The target is a DUF3791 domain-containing protein from Bacteroidales.

Target sequence: METAVQQFIIFCLESYKTSKGISGAEAWKDFEQFDVIPYLTEGFEVLHTQGQEYIIADINDYIHHKQQIK

Starting nanobody (the binder), numbered sequentially along the chain: QVQLVESGGGLVQAGGSLRLACIASGRTSIIYAVAWFRQAPGKEREFVAAIKWYSGITYYGESVKGRFTISRDNAKNTVYLQMNRLKPEDTAVYFCAAADRFGLNQDDESNYDFWGQGTQVTVSS

Here is the predicted structure of the unmutated complex.
């Protein structure tokens, strides 16, 4: 379970990085700043079964939401 | 896999408030989103509000925006619909629904595979 969650988080980070066309450091900074790791951990069971494009869209929505609510 | 039970419906005067609850049980870890729909007699089911289970992002139908608030209590696996400034046209059976997937419009009832039995809300003038 912990290994699968870690692998899922790495997959999400790489997918996000590639989709944004940014460096790994920049992608990690976004994940840290907007608490994306706890979000992915809590939602692992439902999120890890979704397609890559849908996961990326969900992460972008989450970050945008965090930016709106301060 | 997921069971939903609505509560909190009833009779209320126009201008009043009512709070609905939707209690989820079973495999709640697979829930991606929860929504409220409503159906008045002789009308098609109408989207009211939705919330993404883990992110807390909310969506509202235009007829209820600014009056209704959807929220989630993570500890209780419960979604609430706070309905303020109620109008007679809000009279309907309110259904709670849950989806286990991303990628569809939150207002599309075909997204939602798990449904409660509904709770009646009646707003008198």
């Amino acid at each position: 379970m912990e290994t699968a969650v870690q692998q899922f988080i790495i997959f999400c980070l790489e997918s996000y990085k590639t989709s944004k066309g940014i460096s790994g450091a920049e992608a990690w900074k976004d994940f840290e700043q907007f608490d994306v790791i706890p979000y992915l951990t809590e939602g692992f069971e439902v999120l890890h079964t979704q397609g890559q494009e849908y996961i990326i869209a969900d992460i972008n929505d989450y970050i945008h939401h965090k930016q709106q609510i301060k | 896999q997921v069971q939903l039970v609505e509560s909190g419906g009833g009779l209320v005067q126009a201008g009043g408030s009512l709070r609905l609850a939707c209690i989820a049980s079973g495999r709640t870890s697979i829930i991606y989103a929860v929504a409220w729909f409503r159906q008045a007699p002789g009308k098609e089911r109408e989207f009211v509000a939705a919330i993404k289970w883990y992110s807390g992002i909310t969506y509202y139908g235009e007829s209820v925006k600014g009056r209704f608030t959807i929220s989630r209590d993570n500890a209780k696996n419960t979604v609430y619909l706070q309905m303020n400034r109620l109008k007679p046209e809000d009279t309907a059976v309110y259904f709670c629904a849950a989806a286990d997937r991303f990628g569809l419009n939150q207002d599309d009832e075909s997204n939602y595979d798990f449904w409660g039995q509904g709770t009646q809300v009646t707003v008198s003038s």

All structures and effects on binding described here are computed rather than measured.

The first variant carries Ser55→Gln in the binder's CDR2, where the serine rests against the target's Tyr39 and Tyr62. The mutation is predicted to diminish binding. No reliable pose emerges, so the contacts offer no explanation, although the longer side chain may be hard to accommodate in this setting. The starting design remains the current lead.

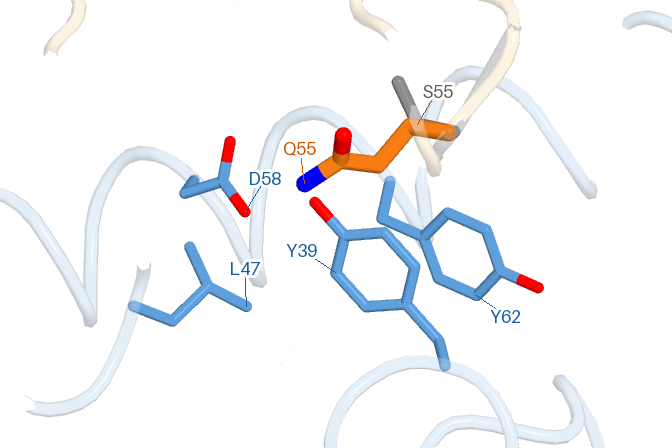
Ser55→Gln is laid onto the starting pose near target Tyr39, Leu47, Asp58 and Tyr62, with the old side chain gray, the new one orange and target residues blue. Dashes in these pictures mark polar contacts in a single prediction; the description keeps to bonds found in a majority of the models.

The next variant combines Tyr54→Arg in CDR2 with Asp100→Asn in CDR3. The binder's Tyr54 lies across target Tyr39, Glu42, Gly43 and Val46, while Asp100 only grazes target Val46 and Gln50. Together the mutations are predicted to be neutral, and neither is kept. Arg54 loses Val46 but retains the other partners and hydrogen-bonds to the Glu42 backbone, and Asn100 stays peripheral. Elsewhere, binder Phe102 gains packing on target Leu47 and binder Tyr32 loses packing on target Asp58, so gains and losses may cancel.

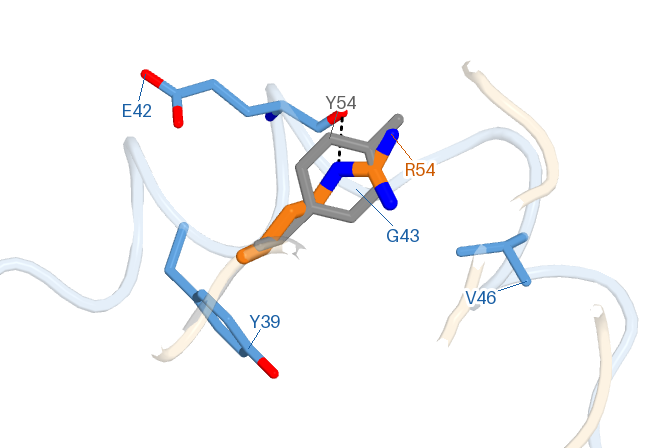
Tyr54→Arg is shown with target Tyr39, Glu42, Gly43 and Val46.

Phe102→Tyr adds a hydroxyl to a CDR3 ring that packs against the target's Tyr54 and Asp58, at a position whose backbone hydrogen-bonds to target Gln50. This is predicted to be highly advantageous, and the variant becomes the current lead. Tyr102 preserves those interactions, extends its packing to target Ala57 and forms a hydrogen bond with target Asp61. The gain probably comes from offering a donor to a nearby carboxylate without giving up the ring's packing.

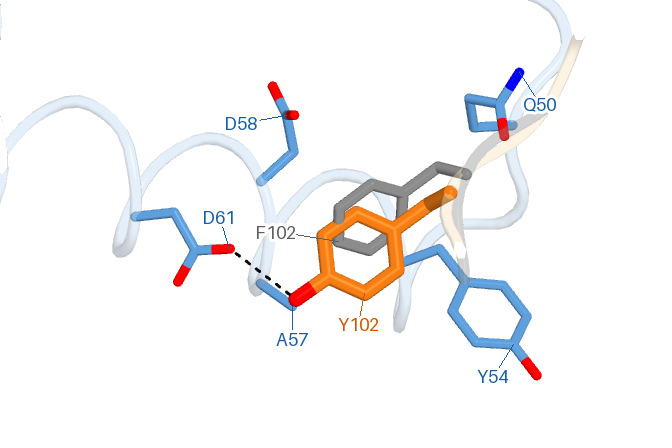
Phe102→Tyr is shown with target Gln50, Tyr54, Ala57, Asp58 and Asp61.

On this background, Ile31→Thr is paired with Ser55→Asp. Ile31, in CDR1, brushes target Val46, and Ser55 sits against target Tyr39 and Tyr62. The pair is predicted to be severely deleterious, and the complex cannot be modelled with confidence. An added carboxylate may be repelled by this acidic face of the target, but its effect cannot be separated from that of the threonine.

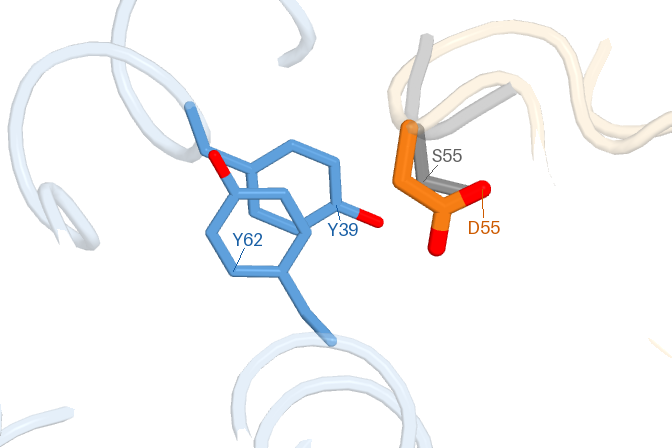
Ser55→Asp is laid onto the current lead's pose beside target Tyr39 and Tyr62.

Ser55→Gln is then tested alone in the Tyr102 design, again replacing the serine that contacts target Tyr39 and Tyr62. Predicted binding is greatly diminished. As before, there is no dependable pose to interpret, and the current lead stands.

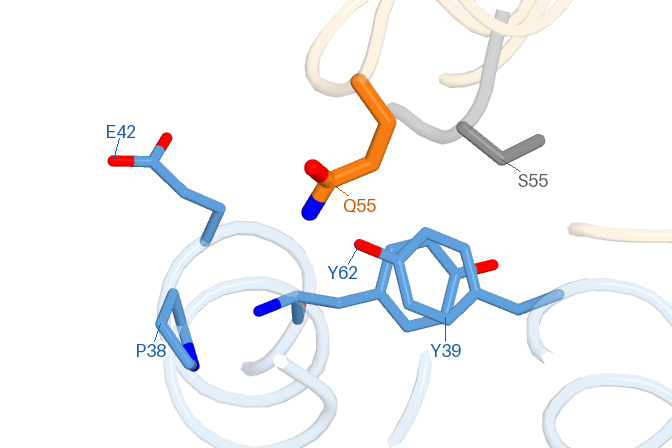
Ser55→Gln is shown with target Pro38, Tyr39, Glu42 and Tyr62.

Another variant introduces Ser29→Met in CDR1 and Ile57→Lys in CDR2. The serine touches target Glu45, and the isoleucine packs against target Asp61 and His65. The combination is predicted to be very damaging and yields no trustworthy pose. Methionine may crowd Glu45, or lysine may pack less well than a branched hydrocarbon. Placing a positive charge near an aspartate does not in itself ensure a gain.

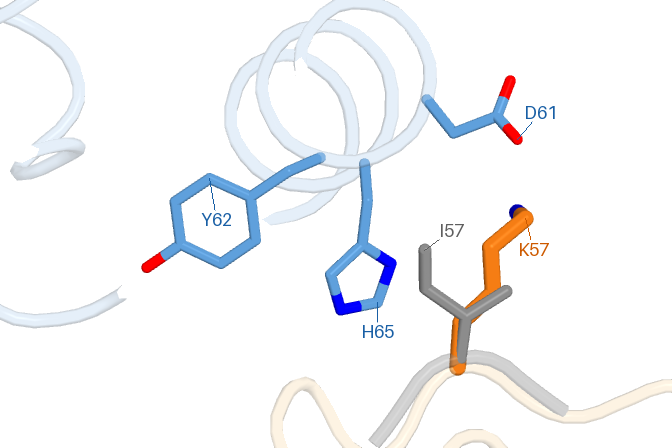
Ile57→Lys is laid onto the current lead's pose near target Asp61, Tyr62 and His65.

Tyr54→Ile and Ile57→Val both shrink CDR2 side chains. The binder's Tyr54 covers target Tyr39, Glu42, Gly43 and Val46, and its Ile57 spans target Asp61 and His65. These mutations are predicted to diminish binding sharply. Ile54 reaches only Tyr39 and Glu42, and Val57 only His65. The shorter side chains probably leave too much of the helical surface uncovered, though the cost cannot be divided between them.

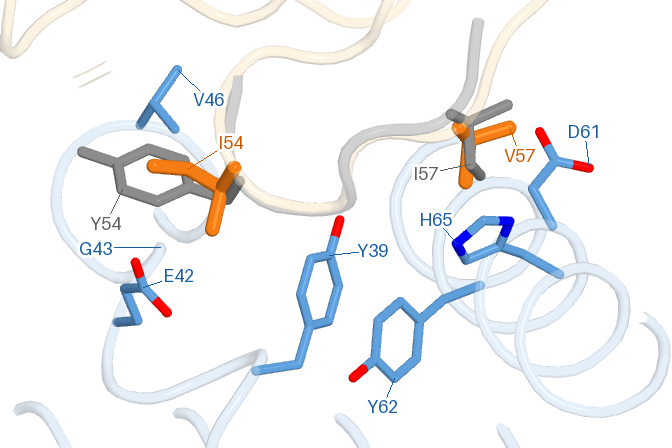
Tyr54→Ile and Ile57→Val are shown with target Tyr39, Glu42, Gly43, Val46, Asp61, Tyr62 and His65.

Ser55→Gly is next combined with Tyr102→Asp. Ser55 contacts target Tyr39 and Tyr62, while Tyr102 packs on target Tyr54, Ala57 and Asp58 and hydrogen-bonds to Asp61 and, through its backbone, Gln50. The variant is predicted to be strongly deleterious, with no reliable pose. Aspartate would put a negative charge near the target's Asp58 and Asp61 in place of a broad packing surface. Glycine may add to the loss by removing a side chain and loosening CDR2.

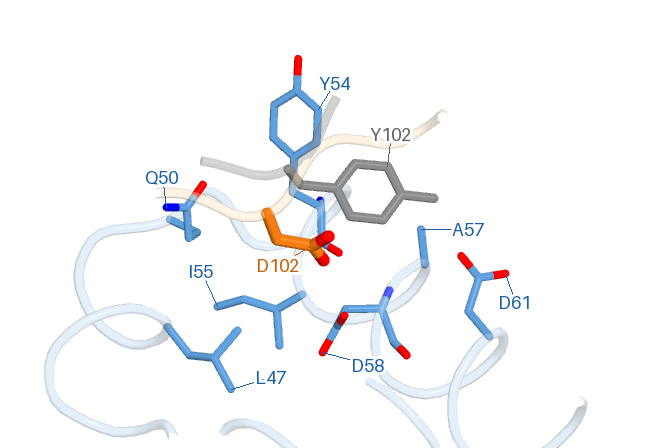
Tyr102→Asp is shown with target Leu47, Gln50, Tyr54, Ile55, Ala57, Asp58 and Asp61.

Tyr54→Arg returns as a single mutation, replacing the binder ring that lies over target Tyr39, Glu42, Gly43 and Val46. Here it is predicted to be highly damaging. The binding mode is too uncertain to show why. The contrast with the earlier neutral pair suggests that the effect of arginine depends on the rest of the nanobody.

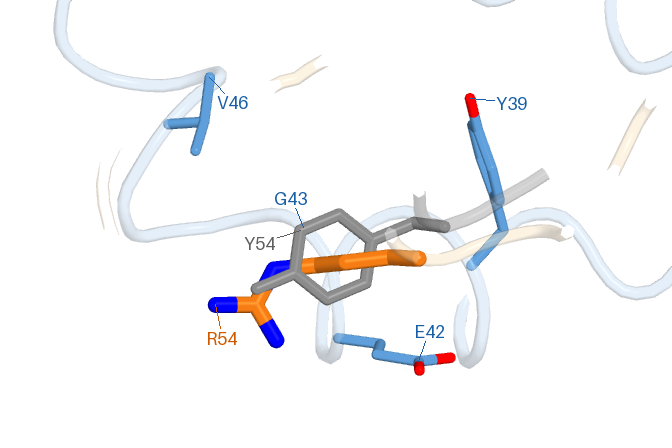
Tyr54→Arg is shown beside target Tyr39, Glu42, Gly43 and Val46.

Ile30→Leu moves the branch point of a CDR1 side chain that makes only glancing contact with target Val46 in the current lead. The exchange is predicted to diminish binding substantially, and no convincing pose results. So slight a contact does not account for this, and the isoleucine may instead help to shape the loop.

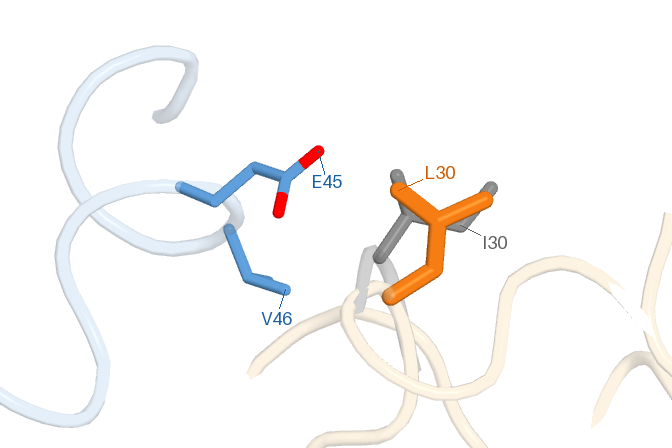
Ile30→Leu is shown with target Glu45 and Val46.

The following variant joins Ser55→Gln to Tyr102→Ile. It replaces the serine against target Tyr39 and Tyr62, along with the ring that packs on target Tyr54, Ala57 and Asp58 and hydrogen-bonds to Asp61. The pair is predicted to be beneficial, and both mutations pass into the current lead.

Gln55 keeps the packing on both tyrosines and hydrogen-bonds to Tyr39 and to the side chain and backbone of Asp58. Ile102 gives up Ala57 and Asp61 but packs against target Leu47, Gln50, Tyr54, Ile55 and Asp58, retaining the backbone bond to Gln50. Meanwhile, binder Lys52 loses its salt bridge to Asp58, and binder Tyr54 loses contact with target Val46. Since Gln55 alone is predicted to be damaging on the same background, the branched isoleucine may seat the binder against the hydrophobic patch in a way that lets glutamine form its bonds. Ile102 is not tested alone.

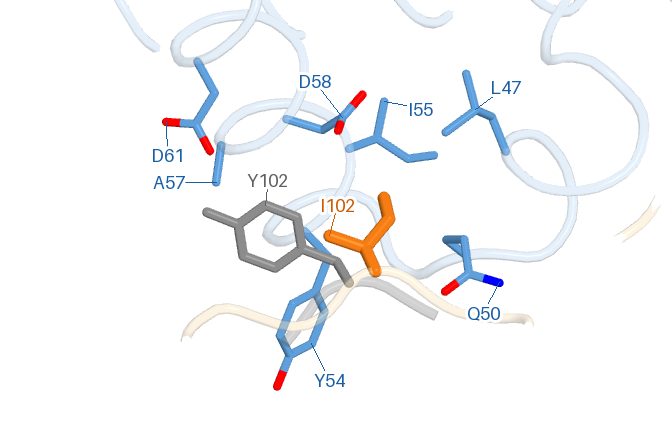
Tyr102→Ile is shown with target Leu47, Gln50, Tyr54, Ile55, Ala57, Asp58 and Asp61.

In CDR1, Ile31→Leu is accompanied by Tyr32→Phe. Ile31 skims target Val46, whereas Tyr32 packs on target Leu47 and Asp58 and hydrogen-bonds to the latter. A large deleterious effect is predicted. Leu31 remains marginal, and Phe32 keeps the packing but lacks the hydrogen bond, while binder Lys52 regains its salt bridge to Asp58. Covering a carboxylate with a ring that cannot donate to it is a plausible cause, although the leucine may contribute.

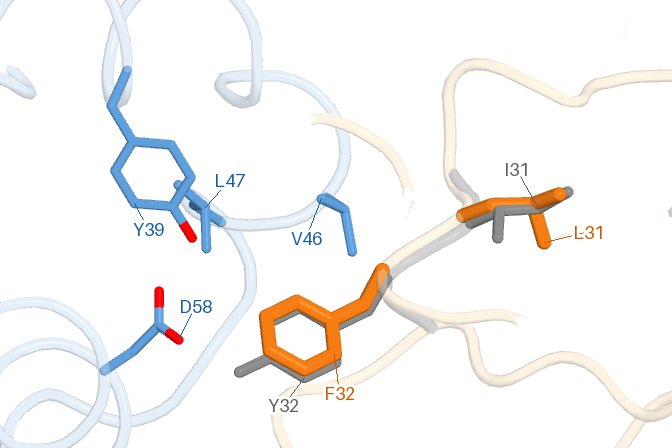
Tyr32→Phe and Ile31→Leu are shown with target Tyr39, Val46, Leu47 and Asp58.

Tyr54→Arg is now coupled with Asp113→Ala. The binder's Tyr54 at this stage contacts target Tyr39, Glu42 and Gly43, and Asp113, in CDR3, has no persistent contact with the target. These mutations are predicted to boost binding, and the variant becomes the current lead. Arg54 keeps the tyrosine's partners and adds a hydrogen bond to the Glu42 backbone. Binder Gln55 gains a backbone hydrogen bond to target His65, while Ala113 stays out of contact. Arginine may suit this background because the tyrosine has already lost Val46, and both mutations make the binder more positive opposite an acidic surface. Neither can be credited separately.

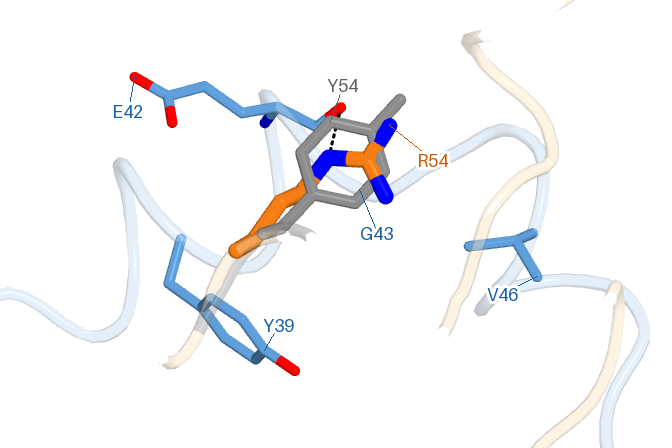
Tyr54→Arg is shown against target Tyr39, Glu42, Gly43 and Val46.

A further variant contains Lys52→Gln and Asp100→Tyr. Lys52, in CDR2, forms a salt bridge with target Asp61, and Asp100 lightly touches target Val46 and Gln50. The result is predicted to be severely damaging, with no well-defined pose. Neutral glutamine cannot sustain the salt bridge, and a bulky ring at position 100 could also disturb CDR3.

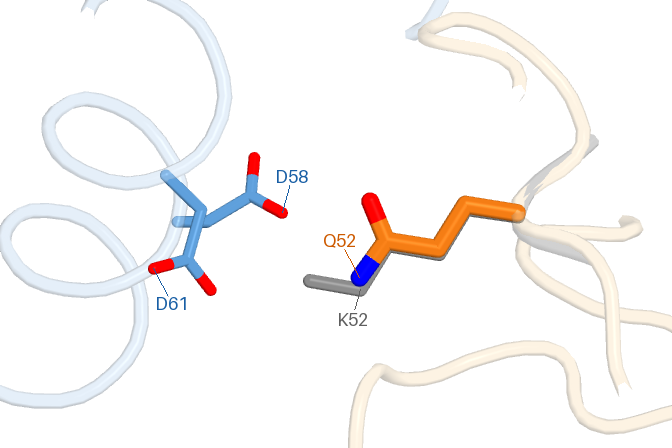
Lys52→Gln is laid onto the current lead's pose near target Asp58 and Asp61.

Asp100→Leu alters only the binder residue at the fringe of target Val46 and Gln50. It is predicted to be deleterious. Leu100 makes the same faint contacts, so the interface does not explain the loss. A polar residue may better support the loop here, which would fit the tolerance predicted for the earlier pair containing Asn100.

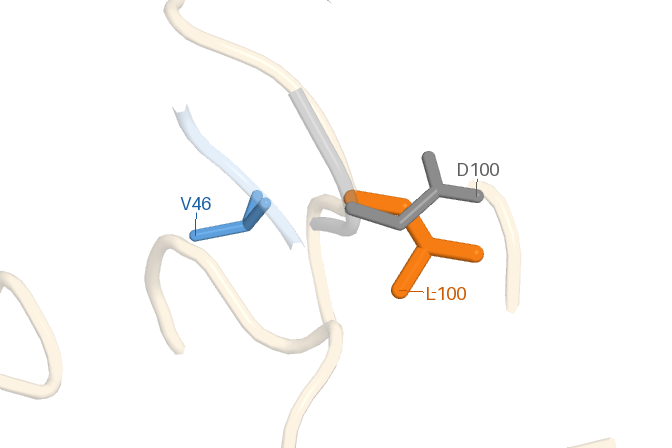
Asp100→Leu is shown with target Val46.

Lys52→Leu and Gly56→Ala change the lysine paired with target Asp61 and a CDR2 glycine that just reaches target His65. Together they are predicted to diminish binding greatly. Neither new residue holds a steady contact with the target. The missing salt bridge is a likely contributor, as in the Gln52 variant, but alanine may also restrict a backbone conformation open to glycine.

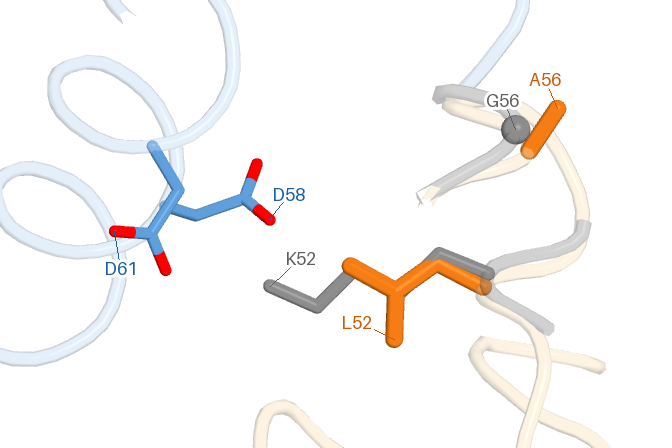
Lys52→Leu and Gly56→Ala are shown with target Asp58 and Asp61.

Ile31→His and Gly56→Ser replace binder residues that lie at the edges of target Val46 and His65, respectively. This pair is predicted to be highly deleterious and gives no reliable pose. The faint original contacts explain little, and either mutation might distort its loop.

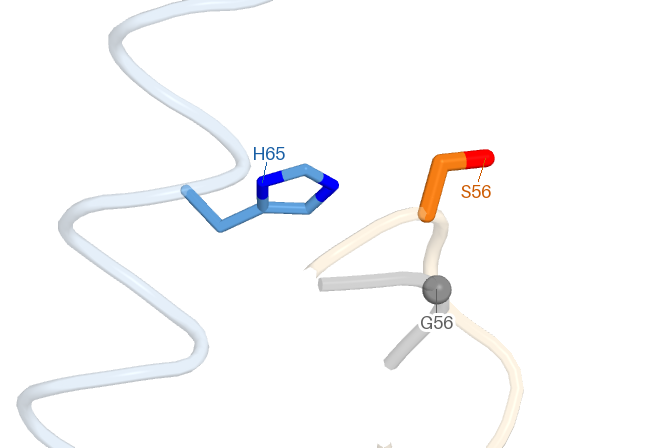
Gly56→Ser is laid onto the current lead's pose beside target His65.

The best design overall carries Tyr54→Arg, Ser55→Gln, Tyr102→Ile and Asp113→Ala. It is predicted to bind far better than the starting nanobody, and its interface is modelled with confidence.

Final sequence: QVQLVESGGGLVQAGGSLRLACIASGRTSIIYAVAWFRQAPGKEREFVAAIKWRQGITYYGESVKGRFTISRDNAKNTVYLQMNRLKPEDTAVYFCAAADRIGLNQDDESNYAFWGQGTQVTVSS

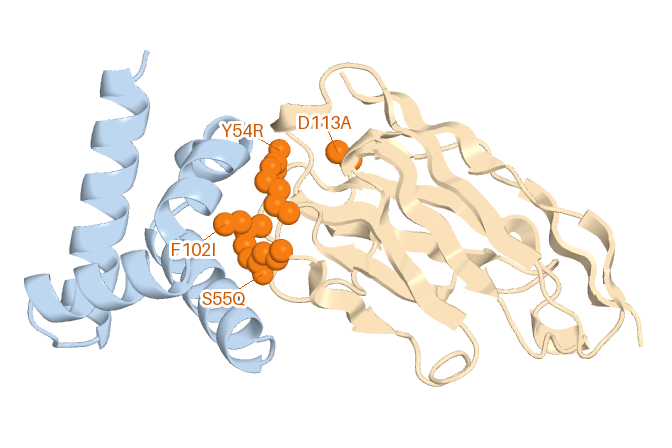
The final complex is shown with the target pale blue, the binder pale orange and side chains that differ from the start as orange spheres.

Against this target, the predictions favor a binder that covers the exposed hydrophobic residues of the helices while supplying hydrogen-bond donors and positive charge to the surrounding carboxylates. In CDR1, Arg27 and Ser29 engage target Glu45, and Tyr32 provides a ring for target Leu47 and a hydroxyl for Asp58. In CDR2, the favored residues are lysine at position 52 for target Asp61, a long side chain at 54 to span target Tyr39, Glu42 and Gly43, and isoleucine at 57 against target Asp61 and His65. In CDR3, position 102 calls for substantial packing surface, either tyrosine reaching target Asp61 or isoleucine against target Leu47, Tyr54 and Ile55, with Leu104 also resting on target Tyr54.

Some preferences are conditional. Gln55, bonding to target Tyr39 and Asp58, is favored only alongside Ile102, and Arg54 is part of a predicted gain only with both of these and Ala113. The predictions discourage new acidic residues at binder positions 55 and 102, shorter side chains at 54 and 57, and loss of the Lys52 charge or Tyr32 hydroxyl, although this evidence comes from paired mutations. They also favor leaving the binder's Ile30, Ile31, Gly56 and Asp100 in place, since a residue that scarcely meets the target may still support the loops that do.